How does a binder grip a surface that mixes greasy side chains, acidic groups and exposed backbone? It has to cover the hydrophobic patches while leaving polar atoms with partners. That is the problem posed by this site on a DUF4440 domain-containing protein from Cystobacterineae, and the binder is a nanobody. All structures and outcomes here are computed predictions, not laboratory measurements.

Target sequence: MVEDFHKRIRWKDFRGAARHLVPERREAFLRARAELHDERDLTISDFEVLDAQLTADGMRAFVTTRLQWMRLPSPSEQTATVTEEYLYVQQEKTWQLERMLDGPFAGELP

Starting nanobody: QVQLQESGGGLVQAGGSLRLSCAASGSSISDNVMGWYRQAPGKQREFVAISLGTTEIYAGSVKGRFTISRDNAKNTVYLQMNSLEPEDTAVYYCNVHSRKLPYWGQGTQVTVSA

A model of the two together, with the target as the first chain:
């Protein structure tokens, strides 16, 4: 799911990527992709998982990822180390992304 | 309640392979989150790989070289390590999150010589 989320963003499949988010985040995330014209303007050049830790109960995962991206019109490549917080949703037996405070989606997944 | 025993470590030349095993007893691991972490001398324990059920996460430094897997019939989790490098030298620990609690093994030493 971590790899698939980032891979789908890289491929500009934002709808497919949004399915990895908790439901309450999906609509706003997709709206931001359209408002920023990210299908055209966002390029993810790399991602790398640096760490993954679970809470003691095994119901939350904190995945630390280094991301490299560019968003036109800026020609500058950006790099950030971000922490992605995943919840295990027992009803669906899936891990869903709830929070990501830094990176190309800063302000969208608080 | 769950006891974990790692095995399969040893000395290997760079470029070689090892398969680590982590046998669990005291409870079934079939629905649990399972992982491998490692600690080199003088360093903090670091993430290697984790199996979250139908998906796996790897540290970027081992991705493509290491594979985590499980055999529920044997109640065992594995780490297949290929293309080993001297930087992979560490004590490897398996970890299982069983029903609200983490369990750790005692570790197995892996030494990769140049």
């Amino acid at each position: 799911m971590v790899e698939d989320f980032h891979k789908r963003i890289r491929w500009k499949d934002f709808r497919g990527a949004a399915r990895h988010l908790v439901p309450e985040r999906r609509e706003a995330f997709l709206r931001a992709r359209a408002e920023l014209h990210d299908e055209r303007d966002l390029t993810i050049s790399d991602f790398e998982v640096l760490d993954a830790q679970l809470t003691a109960d095994g119901m939350r995962a904190f995945v630390t990822t280094r991301l490299q991206w560019m968003r036109l019109p800026s020609p500058s490549e950006q790099t950030a180390t971000v922490t992605e917080e995943y919840l295990y949703v027992q009803q669906e037996k899936t891990w869903q992304l709830e929070r990501m405070l830094d990176g190309p989606f800063a302000g969208e997944l608080p | 309640q769950v006891q974990l025993q790692e095995s399969g470590g040893g000395l290997v030349q760079a470029g070689g392979s090892l398969r680590l095993s982590c046998a669990a007893s005291g409870s079934s691991i079939s629905d649990n989150v399972m992982g491998w972490y490692r600690q080199a001398p003088g360093k903090q324990r670091e993430f290697v790989a984790i199996s979250l059920g139908t998906t796996e996460i790897y540290a970027g430094s081992v991705k493509g070289r290491f594979t985590i897997s499980r055999d529920n019939a044997k109640n065992t989790v594995y780490l297949q390590m290929n293309s080993l490098e001297p930087e992979d030298t560490a004590v490897y620990y398996c970890n299982v999150h069983s029903r609200k609690l983490p369990y750790w093994g005692q570790g197995t030493q892996v030494t990769v010589s140049a």

Residues are numbered sequentially along each chain, not by an antibody scheme. Every mutation is in the binder and is made on the working design, the best so far, which begins as the starting nanobody.

## Variant 1: positions 33 and 101

True or false: glycine in place of Val33, with arginine in place of Leu101, strengthens predicted binding.

Result: True, it improves. In CDR1, Val33 rests against target Leu54, which glycine only grazes. In CDR3, position 101 brushes target Ala56 both before and after. Binder Ile57 gains contact with target Ala52, while contacts elsewhere with target Met1 and Ala56 are lost. Removing bulk may let the binder settle differently, but neither mutation can take sole credit. Both enter the working design.

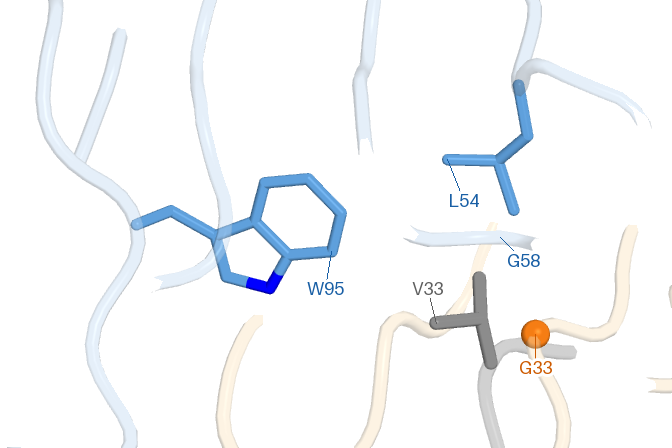
Glycine in place of Val33 near target Leu54, Gly58 and Trp95, with the old side chain gray, the new orange and target residues blue. The close-ups each come from a single predicted structure, whose polar contacts are dashed; the discussion ignores those that don't recur across predictions.

## Variant 2: positions 53 and 99

Do valine in place of Gly53 and glycine in place of Arg99 compromise predicted binding?

Result: They don't; they strengthen it. Position 53 makes no lasting target contact either way, and Gly99 gives up arginine's light touch on target Ala56 and Asp57. Nearby, binder Arg101 gains a backbone-to-backbone hydrogen bond with target Ala56, suggesting an indirect effect on CDR3's shape. Both mutations are kept.

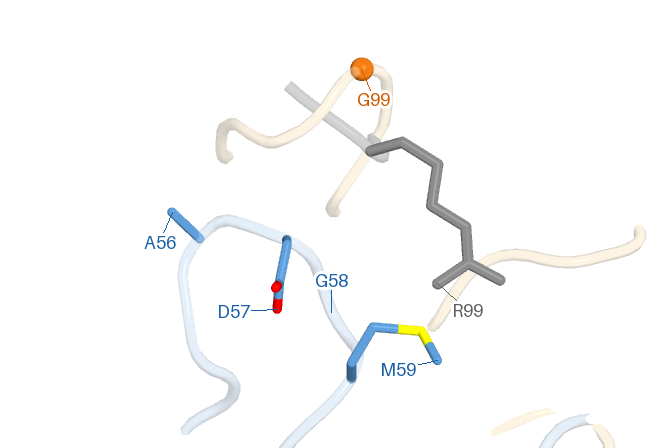
Glycine in place of Arg99, beside target Ala56, Asp57 and Gly58.

## Variant 3: positions 55 and 97

What happens to predicted binding with glycine in place of Thr55 and threonine in place of His97?

Result: It gets weaker. Binder Thr55 lies against target Met1 and hydrogen-bonds to its backbone; glycine does neither. His97 covers target Leu54 and bonds to the backbone of target Thr55, whereas the shorter threonine contacts only target Ala56. Either loss could matter, and the working design stands.

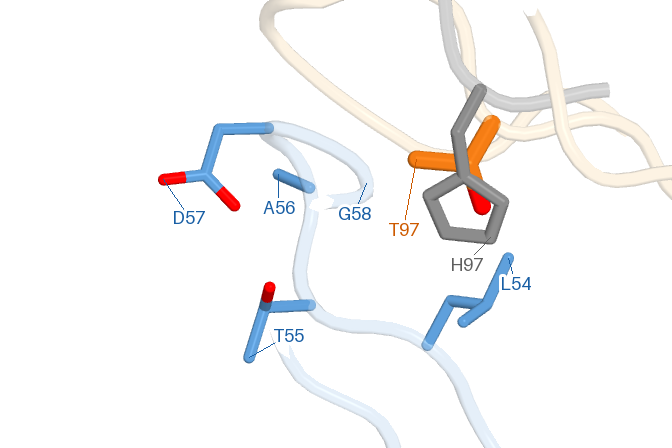
Threonine in place of His97, along the target stretch from Leu54 to Gly58.

## Variant 4: positions 33 and 55

How is predicted binding affected by valine in place of Gly33 and glycine in place of Thr55?

Result: Negatively. The restored valine presses on target Leu54 again, but binder Leu52 leaves that residue, and Gly55 again forfeits the hold on target Met1. Both variants with Gly55 decline, which hints that threonine's hydroxyl is useful, though neither tests it alone. The pair is dropped.

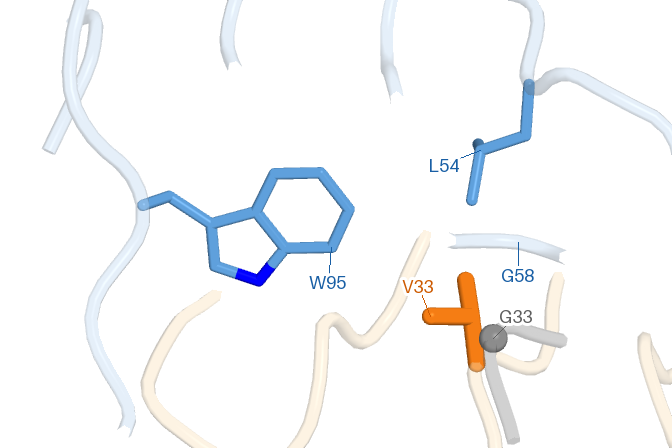
Valine in place of Gly33, near target Leu54, Gly58 and Trp95.

## Variant 5: positions 50 and 101

Would lysine in place of Ile50 and proline in place of Arg101 tighten or loosen the predicted grip?

Result: Loosen it greatly, with no reliable docked structure. Lysine would bring a charge to where Ile50 meets the greasy target Leu54. Proline lacks a backbone NH and might disturb position 101's bond with target Ala56. Both explanations are inferences, and neither mutation stays.

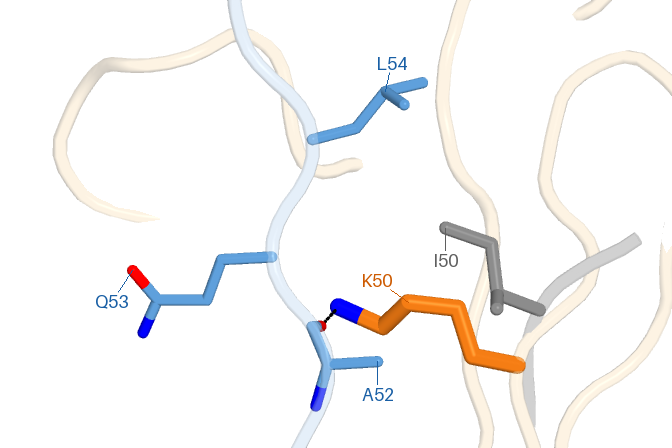
Lysine in place of Ile50, near target Ala52, Gln53 and Leu54.

## Variant 6: position 50

True or false: proline in place of Ile50 strengthens predicted binding.

Result: False; it becomes much weaker, and the binder cannot be placed with confidence. Proline probably fails to reproduce isoleucine's fit against target Leu54, and may distort the binder's own strand. Ile50 stays.

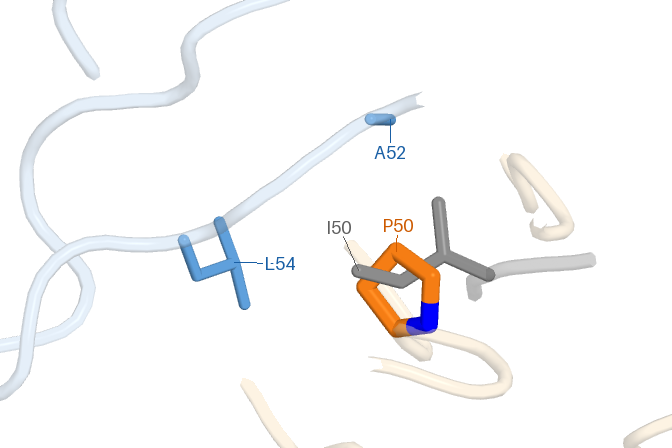
Proline in place of Ile50, near target Ala52 and Leu54.

## Variant 7: positions 57 and 97

Do tryptophan in place of Ile57 and glutamine in place of His97 compromise predicted binding?

Result: Yes, severely, and no dependable complex emerges. Ile57 nestles among target Val2, Val49 and Ala52, where an indole may be too large. Glutamine can hydrogen-bond but has no ring to lay on target Leu54. Both are discarded.

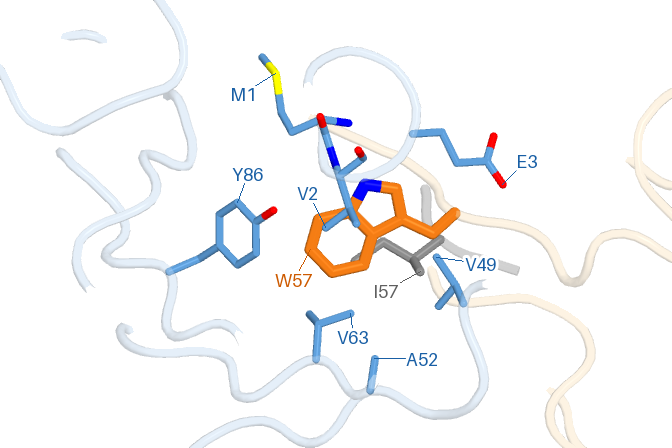
Tryptophan in place of Ile57, among target residues including Val2, Val49 and Ala52.

## Variant 8: positions 33 and 101

What happens to predicted binding with leucine in place of Gly33 and isoleucine in place of Arg101?

Result: It gets far weaker, leaving the binder's position uncertain. Leucine might crowd target Leu54, which glycine hardly reaches, while branched isoleucine might reshape the backbone that bonds to target Ala56. The working design is unchanged.

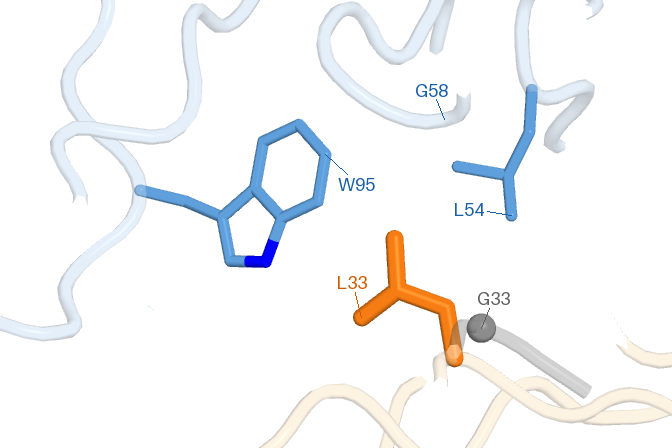
Leucine in place of Gly33, near target Leu54, Gly58 and Trp95.

## Variant 9: positions 52 and 101

How is predicted binding affected by histidine in place of Leu52 and isoleucine in place of Arg101?

Result: Very negatively. Leu52 bridges target Leu54 and Trp95. Histidine keeps Trp95, reaches target Tyr88 and bonds to the backbone of target Gly58, but abandons Leu54. Ile101 loses the backbone bond with target Ala56. The new contacts apparently do not compensate, and both mutations are dropped.

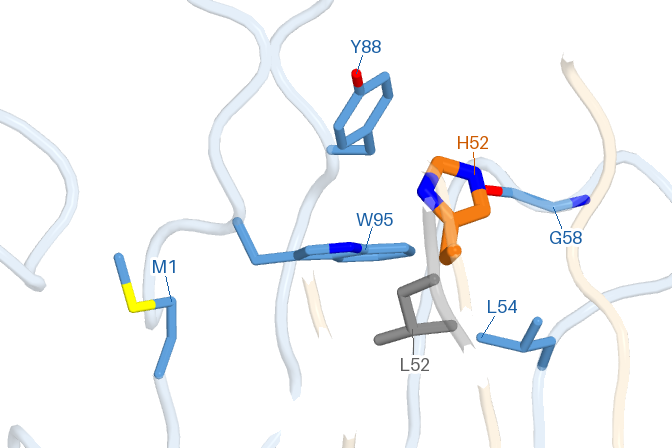
Histidine in place of Leu52, among target Leu54, Gly58, Tyr88 and Trp95.

## Variant 10: position 32

Would glycine in place of Asn32 tighten or loosen the predicted grip?

Result: Tighten it. Neither residue holds a steady contact with the target. Binder His97 gains contact with target Ala56, while Arg101 loses its bond there, so that bond appears dispensable. The contacts do not clearly explain the gain; extra freedom in CDR1 is one possibility. Gly32 joins the working design.

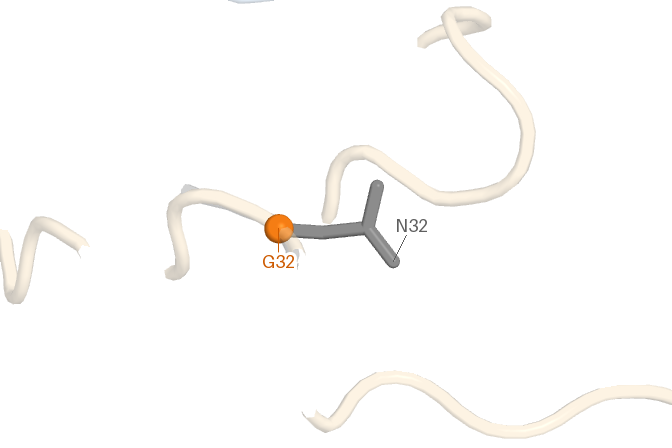
Glycine in place of Asn32, with no target residue close enough to draw.

## Variant 11: positions 50 and 100

True or false: phenylalanine in place of Ile50, with leucine in place of Lys100, strengthens predicted binding.

Result: False; it falls sharply, with no trustworthy placement. The ring may fit poorly against target Leu54, and leucine removes a positive charge from beside the acidic target Asp57. Neither is kept.

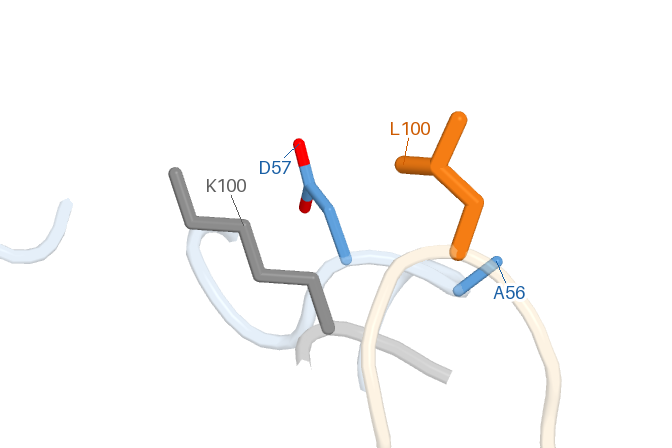
Leucine in place of Lys100 near target Ala56 and Asp57, with the variant laid onto the earlier design's pose.

## Variant 12: positions 54 and 102

Do serine in place of Thr54 and lysine in place of Pro102 compromise predicted binding?

Result: Yes, heavily. Thr54 only skims target Lys93 and Trp95, and Pro102 rests on target Ala56. Their replacements hydrogen-bond to the backbones of target Lys93 and Leu54, respectively. However, binder Ile50 leaves target Leu54, and binder His97 loses its bond to target Thr55. New bonds seem to come at the expense of the central fit, and the pair is set aside.

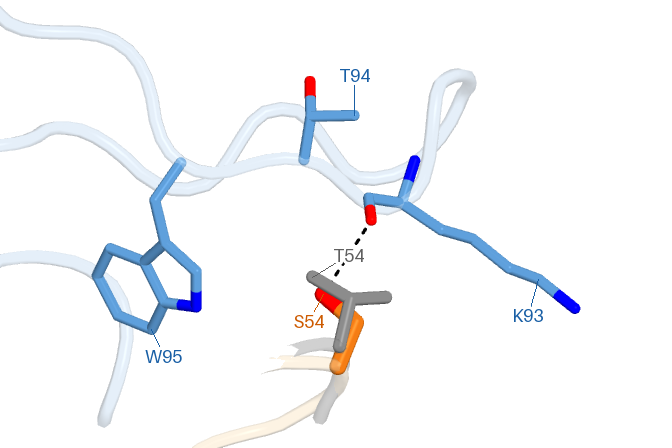
Serine in place of Thr54, beside target Lys93, Thr94 and Trp95.

## Variant 13: position 50

What happens to predicted binding with phenylalanine in place of Ile50 on its own?

Result: It gets much weaker. The ring still meets target Leu54, but binder Tyr37 loses contact with target Gln53, binder Ile57 leaves target Val2, and binder Thr55 loses its bond to target Met1. The added bulk plausibly pries neighbouring contacts apart. Isoleucine remains.

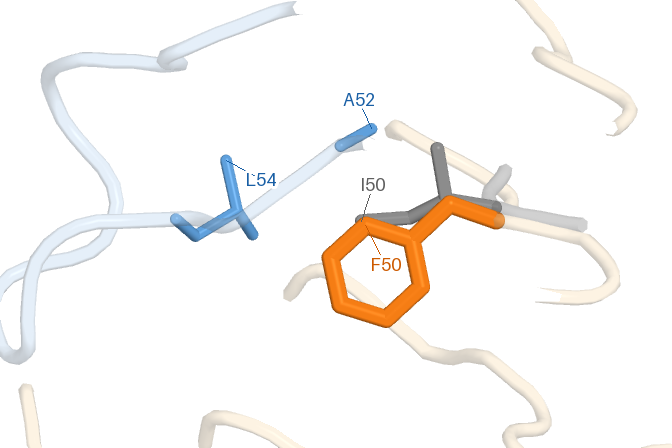
Phenylalanine in place of Ile50, near target Ala52 and Leu54.

## Variant 14: positions 59 and 97

How is predicted binding affected by glycine in place of Ala59 and phenylalanine in place of His97?

Result: Negatively, by a wide margin. Position 59 just grazes target Val49 either way. Phenylalanine keeps contact with target Leu54 but loses target Ala56 and Gly58, and its ring cannot hydrogen-bond to target Thr55. Contacts shift elsewhere too, with binder Ile50 leaving target Leu54. Histidine's polar ring may help align the interface. Neither mutation is retained.

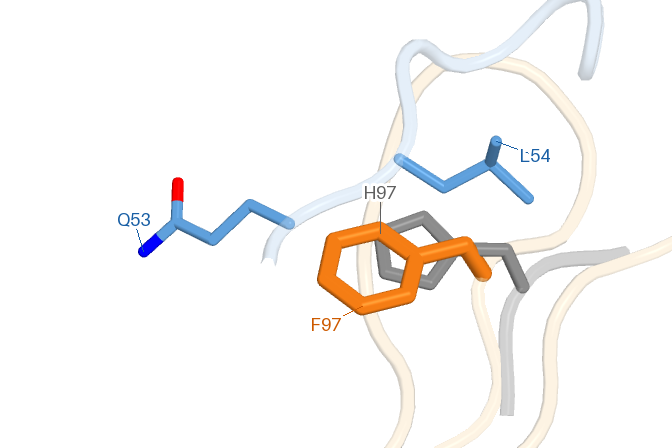
Phenylalanine in place of His97 near target Gln53 and Leu54, with the old binder laid onto the new pose.

## Variant 15: positions 55 and 100

Would arginine in place of Thr55 and tyrosine in place of Lys100 tighten or loosen the predicted grip?

Result: Loosen it substantially, and no convincing arrangement is found. Arginine may be too long to copy threonine's close bond with target Met1, and tyrosine gives up the charge beside target Asp57. Both are left out.

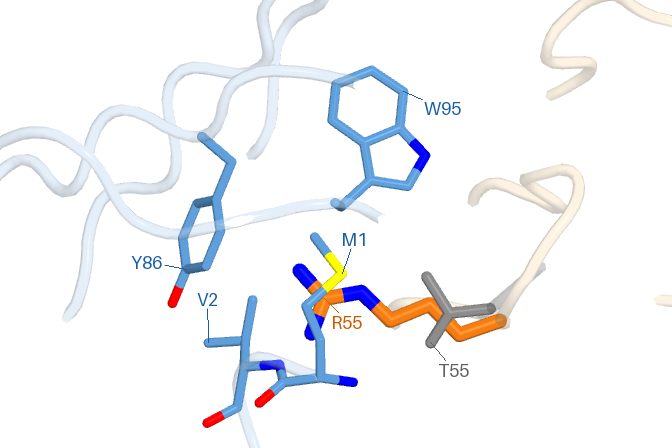
Arginine in place of Thr55 near target Met1, Val2 and Trp95, with the variant laid onto the earlier design's pose.

## Variant 16: position 52

True or false: phenylalanine in place of Leu52 strengthens predicted binding.

Result: False; it is far weaker. Phenylalanine keeps target Leu54 and Trp95 and adds target Met1 and Ala61, yet binder Thr55 loses its hydrogen bond to Met1. The larger ring may displace that neighbour. Leu52 stays.

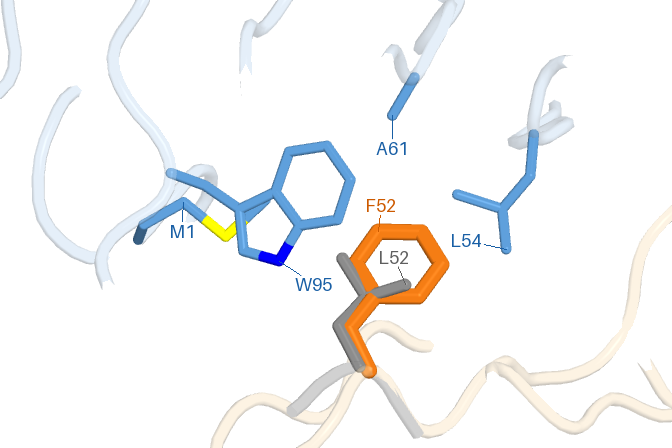
Phenylalanine in place of Leu52, among target Met1, Leu54, Ala61 and Trp95.

## What the target wants

The best design is variant 10, carrying Gly32, Gly33, Val53, Gly99 and Arg101. It is predicted to bind far better than the start, with a confidently modelled interface.

Final nanobody: QVQLQESGGGLVQAGGSLRLSCAASGSSISDGGMGWYRQAPGKQREFVAISLVTTEIYAGSVKGRFTISRDNAKNTVYLQMNSLEPEDTAVYYCNVHSGKRPYWGQGTQVTVSA

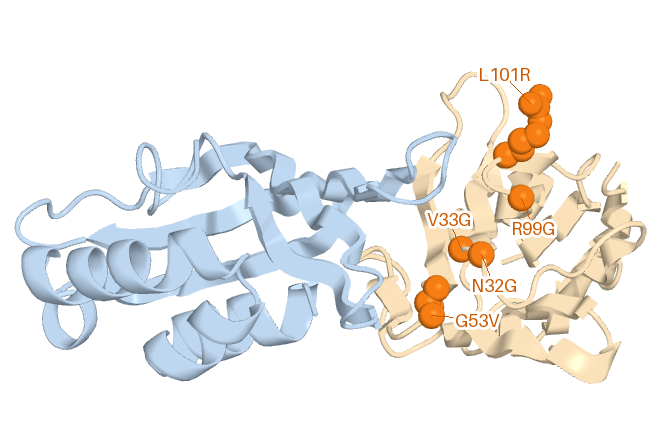
The whole final complex, with the target pale blue, the binder pale orange and side chains that differ from the start as orange spheres.

The predictions favor medium-sized aliphatic side chains on the hydrophobic patches: binder Ile50 on target Leu54, binder Leu52 across target Leu54 and Trp95, and binder Ile57 among target Val2, Val49 and Ala52. They also favor keeping binder Thr55 and His97, which both pack and hydrogen-bond to target backbone, and binder Lys100 and Pro102 beside target Asp57 and Ala56. The evidence for Ile57 and these last four comes only from paired mutations.

The binder's framework supplies contacts that no variant tests directly. Tyr37 and Gly60 bond to the backbones of target Ala52 and Val49, Phe47 lies over target Val49, Asp51 and Ala52, and Lys63 forms a salt bridge with target Glu3.

Predicted gains come at the margins of this interface, each including a glycine at binder position 32, 33 or 99. The clearest things to avoid are phenylalanine at binder position 50 or 52, proline at 50, and new contacts that come at the cost of the hold on target Leu54 and Met1.